# Side-chain swaps in a nanobody against a Paraburkholderia recombinase

The target is a recombinase family protein from Paraburkholderia.

Target sequence: MATGKRIGYARVSTEEQHLDLQLAALEAYGCDRVYSDHGISGGRFDRPGLRAALAAARTGSTLVVWRLDRLGRSLSDLATLVGNLGQRGVRIVSLTESLDTGSASGRFTFHMLAALAEFERG

Starting nanobody, numbered sequentially along its chain: QVQLQESGGGSVQAGGSLTLSCAASGYTYRTLAIGWFRQAPGKENEGVAAIIIASGGTTYADSVKGRFTISRDNAKDTVYLRMNSLKPEDTAIYYCASLVVYPNSVGFTQYWGQGTQVTVSS

Co-folded model of the target and the binder:
């Protein structure tokens, strides 16, 4: 029986108007708690909602986002984040991409993205 | 939109070889990777091999490393999966898939072919 929870994360910039769509999708998925960041670009600066979501995600938890780009705009940062969460036993689900690191195909897709991120760094 | 057509499936005896082809059309410059996934009866979909379009870099599932080789025709949008030393457990429907990324994003879409059956008899 899983002790972790489904932890949702949502983010919009000041120019996006679809936070309610993200929250609705996260609620329909059945997230136990949802954290959000408002008025911040997809960069890494000043994302207290993401920090809170990551802190709430424990072994057995699932981190749920509407799209992968809610977690940032860098493939290398995403690959690092996913790897770290996997080592902690935290599964990641992205609803729009239908990606789930709890599945073999989802893990393989993340390996492809990580390889691309390494190439883009070089 | 991207359209994918697999061919080359069939039946072979264990130890044999088979080459699958994936012809793709409707590509945009945002196609990051093309790969192969497979699904055996009663098992989940799993990644097999992929090639990164920009770099030519390849990745393989551990279960097929050293036996399968993915390659791409430089002049065409065709990707090949050469399968050597086939085993009964390689029996599955093999799907070609392409990974297409949104600009300025880590978000992506996967397009799937219809699948081609590979049967390996002992």
């Amino acid at each position: 029986m899983a002790t972790g929870k489904r932890i949702g994360y949502a983010r919009v910039s000041t120019e996006e108007q679809h936070l309610d769509l993200q929250l609705a999708a996260l609620e329909a998925y059945g997230c136990d708690r949802v954290y959000s960041d408002h008025g911040i670009s997809g960069g890494r600066f000043d994302r207290p909602g993401l920090r809170a979501a990551l802190a709430a995600a424990r072994t057995g938890s699932t981190l749920v986002v509407w799209r992968l780009d809610r977690l940032g705009r860098s493939l290398s940062d995403l690959a690092t984040l996913v790897g770290n969460l996997g080592q902690r036993g935290v599964r990641i689900v992205s609803l729009t991409e239908s990606l789930d690191t709890g599945s073999a195909s989802g893990r393989f897709t993340f390996h492809m993205l990580a390889a691309l991120a390494e190439f883009e760094r070089g | 939109q991207v359209q994918l057509q697999e061919s080359g499936g069939g039946s072979v005896q264990a130890g044999g070889s088979l080459t699958l082809s994936c012809a793709a059309s409707g590509y945009t410059y945002r196609t990051l990777a093309i790969g192969w996934f497979r699904q055996a009866p009663g098992k989940e979909n799993e990644g097999v091999a992929a090639i990164i379009i920009a770099s030519g870099g390849t990745t393989y599932a551990d279960s097929v490393k050293g036996r399968f080789t993915i390659s791409r025709d430089n002049a065409k949008d065709t990707v090949y999966l050469r399968m050597n030393s086939l085993k009964p457990e390689d029996t599955a429907i093999y799907y070609c898939a392409s990974l297409v990324v949104y600009p300025n994003s880590v978000g992506f879409t996967q397009y799937w072919g219809q699948g081609t059956q590979v049967t390996v008899s002992s």

All structures and binding outcomes here come from prediction, not measurement.

## L32D and L99I

The nanobody's L32, in CDR1, rests on target L116, and its L99, in CDR3, on target L113. After L32D and L99I, does it bind more or less avidly?

More avidly, the prediction says, so this mutant becomes the template. D32 stays against L116, I99 shifts to target M112, and binder I52 reaches target A115. The nanobody may sit better on this helix, though neither swap can be credited alone.

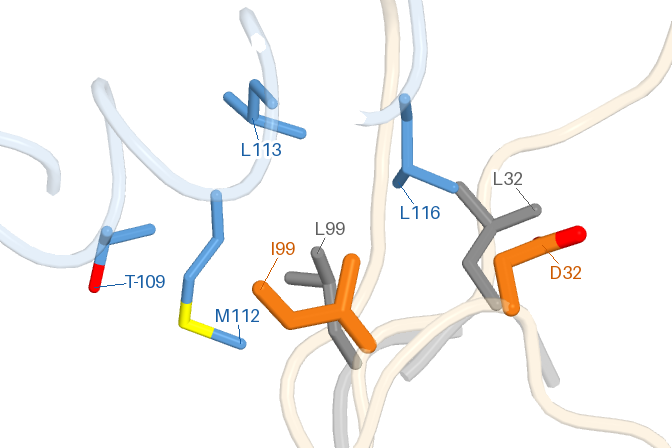
L99I and L32D by target T109, M112, L113 and L116, with old side chains gray, new ones orange and the target blue. Each close-up shows one of several predicted models, with close polar atoms joined by dashes; the text goes by what most predictions agree on, which may be fewer bonds.

## G107S and Q110R

In CDR3, G107 grazes target E97 and Q110 hydrogen-bonds to target T109. What impact do G107S and Q110R have?

Predicted binding strength increases, and both swaps join the template. S107 hydrogen-bonds to E97 and the backbone of target D69, R110 keeps the T109 bond, and binder F37 gains target M112. The added hydroxyl plausibly anchors the loop.

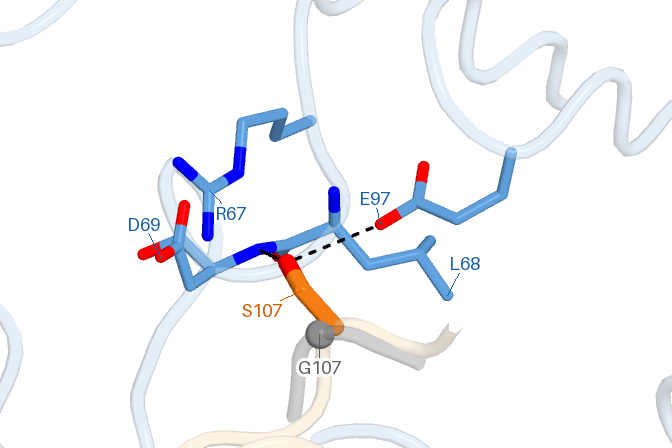
G107S beside target R67, L68, D69 and E97.

## V106L and F108G

CDR3's V106 nestles among target L68, D69, R73, S74, L75 and L78, while binder F108 contacts target L68, E97, T109 and L113. Would V106L and F108G leave binding unaffected?

No, predicted binding drops sharply, and the template stands. No reliable complex emerges. Losing the ring probably empties a hydrophobic hollow, though the longer leucine may also fit badly.

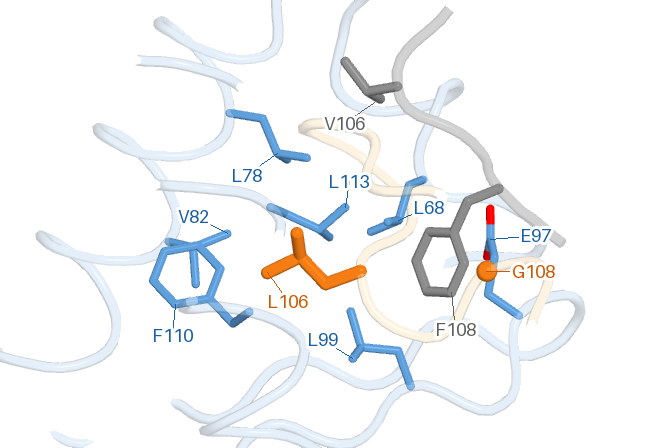
V106L and F108G laid onto the template's pose, near target L68, L78, E97 and L113.

## Y102F and S107G

CDR3's Y102 leans on target R67, and S107 bonds to target D69 and E97. Is binding tighter or looser after Y102F and S107G?

Looser, in the model, so neither is kept. F102 has no lasting partner, and G107 merely brushes E97. Each swap removes a hydroxyl, which this charged patch seems to favor.

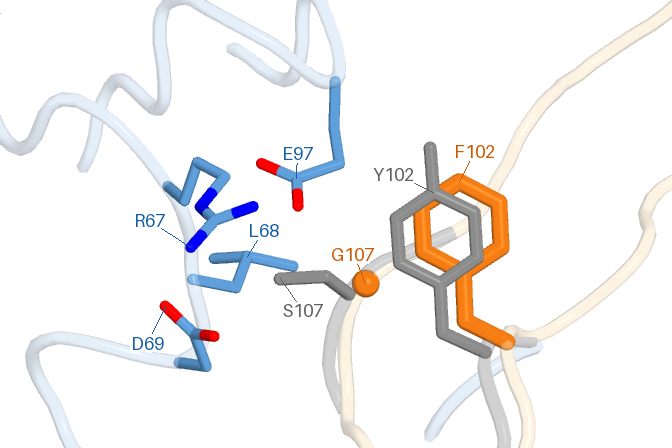
S107G and Y102F near target R67, D69 and E97.

## S105H and V106W

CDR3's S105 skims target D69 and R73, next to the snugly placed V106. How do S105H and V106W affect binding strength?

It is predicted to decrease, and the template stays. H105 only grazes D69, W106 misses target L68 and L78, and binder S107 loses its hydrogen bonds. The bulky rings probably keep the loop from settling.

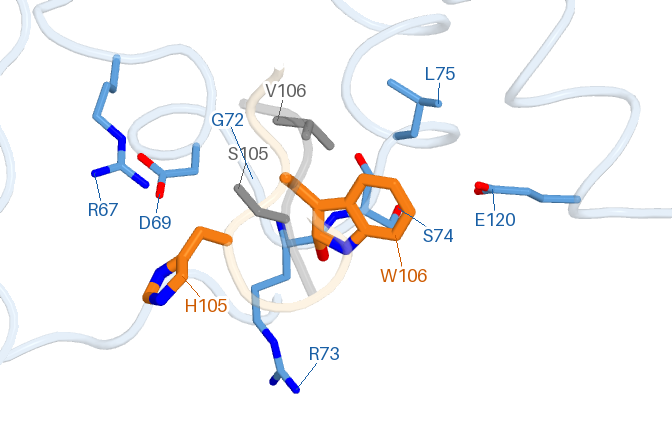
V106W and S105H by target D69, R73, S74 and L75.

## A54V and V101A

A54, in CDR2, touches target F119, and V101, in CDR3, lightly meets target L116. Is it true that A54V and V101A make no difference?

No, modelled binding falls, and both are discarded. V54 still meets F119, A101 has no steady contact, and framework E44 lets go of target A104. That distant loss suggests a shifted pose, but the contacts leave the cause unclear.

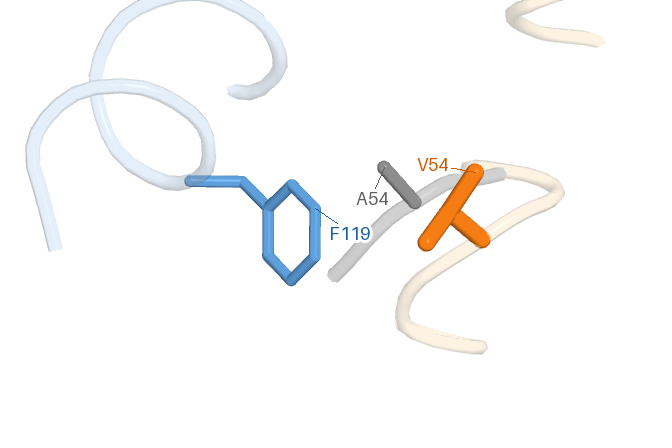
A54V beside target F119.

## A54P and R110G

Binder A54 lies against target F119, and R110 bonds to target T109. Do A54P and R110G strengthen or weaken binding?

They weaken it greatly in the prediction, leaving the template unchanged. The model finds no convincing placement. Proline may distort CDR2, while glycine removes a hydrogen-bonding side chain and may slacken CDR3.

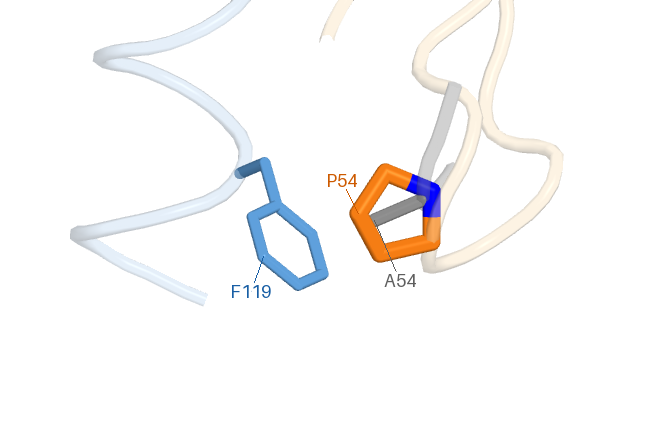
A54P next to target F119.

## N104W and S107W

CDR3's N104 makes a backbone hydrogen bond to target R73, and S107 bridges target D69 and E97. What follows from N104W and S107W?

Predicted binding falls steeply, and neither is retained. There is no trustworthy pose to inspect, but tryptophan is probably too large for serine's polar niche.

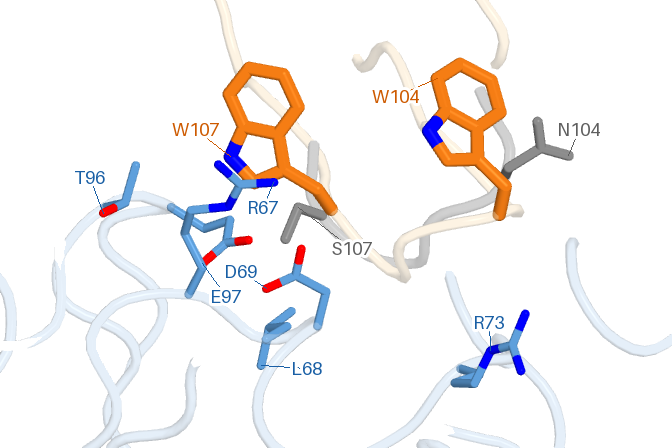
S107W and N104W near target R67, D69, R73 and E97.

## G35L and I99W

Binder G35, in CDR1, just reaches target M112, which binder I99 presses against. Would binding stay the same with G35L and I99W?

No, computed binding is far weaker, so the template holds. The mutant has no dependable docked position. Enlarging both residues likely crowds the space that M112 needs.

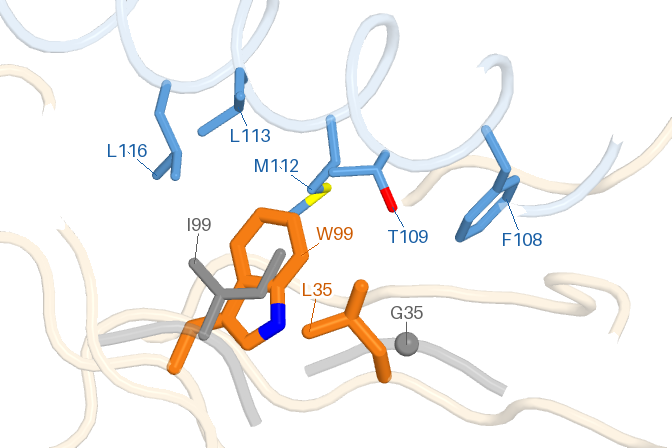
I99W and G35L by target F108, M112, L113 and L116.

## S55D and S105Q

CDR2's S55 contacts target F119, and binder S105 skims target D69 and R73. After S55D and S105Q, does the nanobody hold more or less firmly?

Less firmly, by prediction, and both are dropped. D55 keeps F119, Q105 brushes D69, and binder P103 gains target E120. However, binder V106 loses target L68 and L75, and S107 loses its D69 bond. As with histidine, a larger residue at 105 may unseat its neighbors.

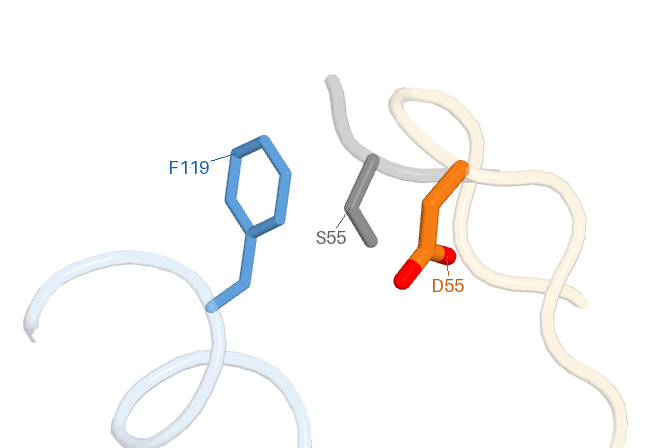
S55D beside target F119.

## F108L and R110L

Binder F108 sits among target L68, E97, T109 and L113, with R110 bonded to T109. What do F108L and R110L do to binding strength?

It decreases greatly in the model, and the template remains. L108 loses L68 and E97, and L110 cannot form the T109 bond. Despite new contacts elsewhere, binder V106 and S107 also loosen, suggesting that the ring, the arginine or both brace CDR3.

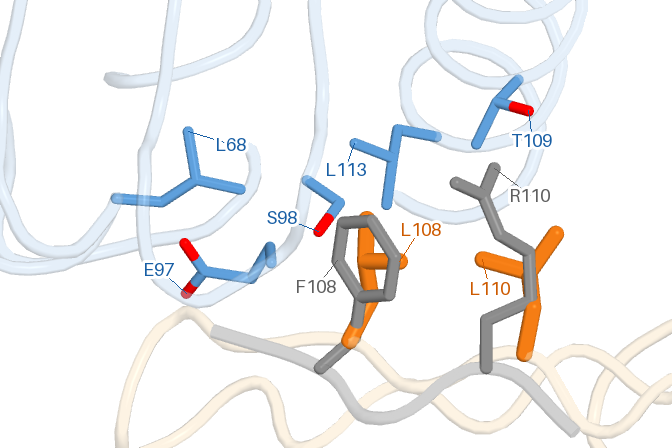
F108L and R110L near target L68, E97, S98, T109 and L113.

## A54L and F108I

Binder A54 meets target F119, and binder F108 spans target L68, E97, T109 and L113. Are A54L and F108I neutral?

No, predicted binding drops a long way, and neither is adopted. L54 keeps F119, while I108 trades E97 and T109 for target L99. Binder F37, I52 and V106 each lose packing, though V101 and R110 gain contacts. Every replacement for the ring has accompanied a large predicted loss, so its shape probably matters beyond its hydrophobicity.

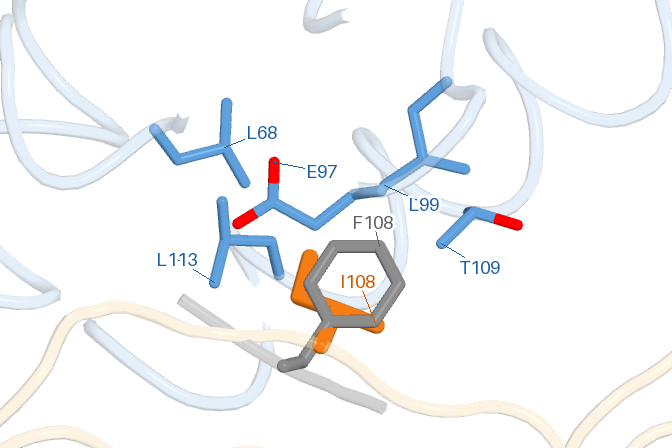
F108I among target L68, E97, L99, T109 and L113.

## A54R and V106P

Binder A54 touches target F119, and V106 lies between target L68 and L78, along the intervening loop. With A54R and V106P, is binding more or less avid?

More avid, according to the model, and this mutant is now the template. R54 stays on F119, and P106 keeps valine's partners while adding target G72. Compact, rigid proline may hold the loop in a fitting shape, although arginine could contribute too.

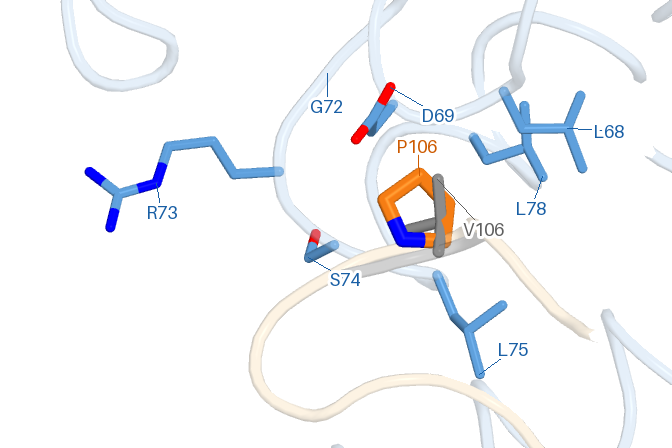
V106P against target L68, D69, G72, R73, S74, L75 and L78.

## S55E and T59I

In CDR2, S55 contacts target F119 and T59 contacts target F108. What is the effect of S55E and T59I?

Predicted binding is essentially unaffected, so the template is kept. E55 stays on F119, I59 adds target M112, and binder I52 replaces R54 against F119. These shifts may simply cancel out.

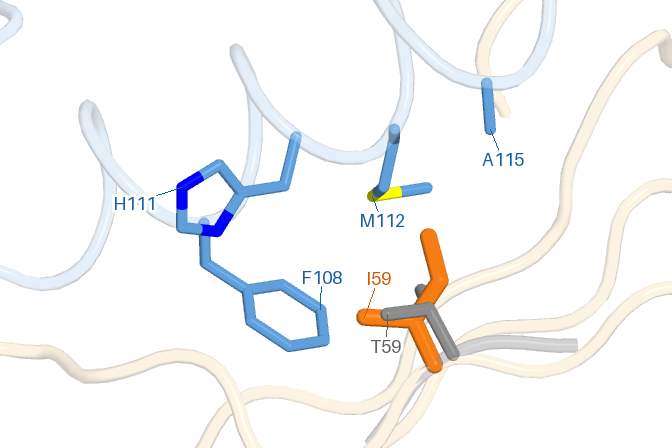
T59I near target F108, H111, M112 and A115.

## S55Y and I99Q

Binder S55 rests on target F119, and I99 on target M112. Would S55Y and I99Q leave binding where it is?

No, it is expected to drop, and both are set aside. Y55 adds target L116, and Q99 still meets M112. Binder A33 gains M112, but F37 loses it and R54 leaves F119. A polar amide probably suits methionine less well than isoleucine does, though tyrosine's bulk may share responsibility.

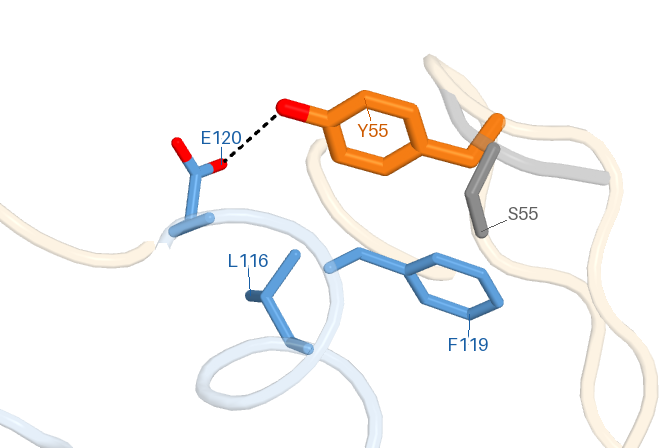
S55Y beside target L116, F119 and E120.

## S55A and T59E

Binder S55 and T59 lie against target F119 and F108, respectively. Do S55A and T59E tighten or loosen binding?

Apparently neither: predicted binding is about the same, and the template carries on. A55 retains F119, while E59 moves from F108 to target A115. This edge of the interface seems tolerant.

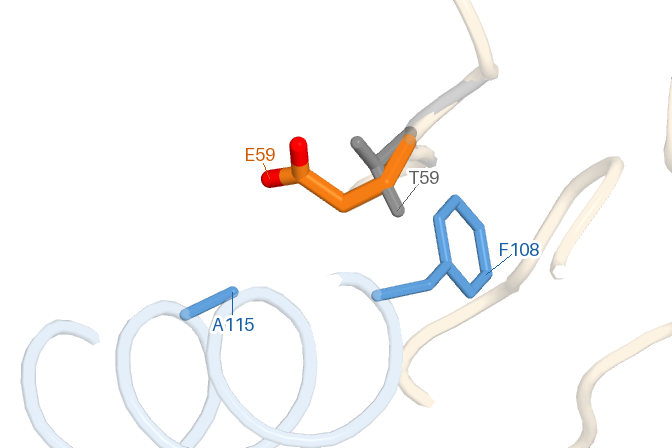
T59E near target F108 and A115.

## S55D and S107K

Binder S55 touches target F119, while S107 lies against target R67 and bonds to D69 and E97. How does binding respond to S55D and S107K?

Its predicted strength decreases sharply, and the template is retained. D55 keeps F119, but K107 only skims D69 and E97, and binder P106 loses target L75. Despite its complementary charge, lysine seems too long to reproduce serine's bonds.

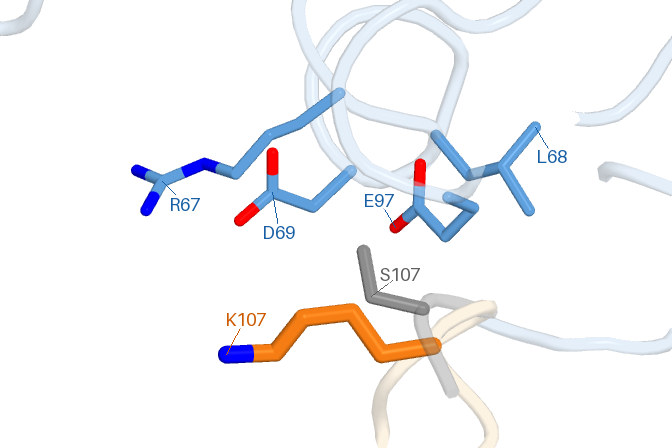
S107K by target R67, L68, D69 and E97.

## What the target wants

The best design carries L32D, A54R, L99I, V106P, G107S and Q110R, and is predicted to bind far better than the starting nanobody.

Final sequence: QVQLQESGGGSVQAGGSLTLSCAASGYTYRTDAIGWFRQAPGKENEGVAAIIIRSGGTTYADSVKGRFTISRDNAKDTVYLRMNSLKPEDTAIYYCASIVVYPNSPSFTRYWGQGTQVTVSS

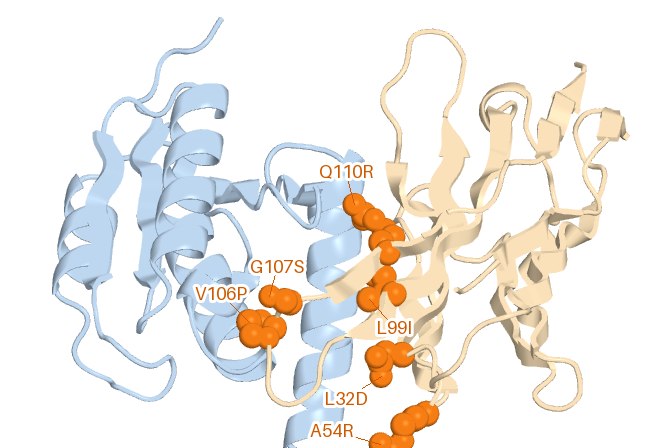
The whole final complex, with the target pale blue, the nanobody pale orange and the changed side chains as orange spheres.

Because swaps came in pairs, preferences at single positions are inferences. The predictions favor a closely fitted CDR3: a compact proline or valine at 106 against target L68 and L78, serine at 107 bonding to target D69 and E97, phenylalanine at 108 against target L68 and L113, and arginine at 110 bonding to target S98 and T109.

They also favor hydrophobic packing on the target helix bearing F108, M112 and L116, supplied by binder F37, A50, I52 and I99. Binder positions 55 and 59 look more forgiving, and arginine is accommodated at 54.

The predictions argue against enlarging binder positions 105 and 107, putting tryptophan at 106, removing the ring at 108 or the polar side chain at 110, and crowding target M112 from positions 35 and 99.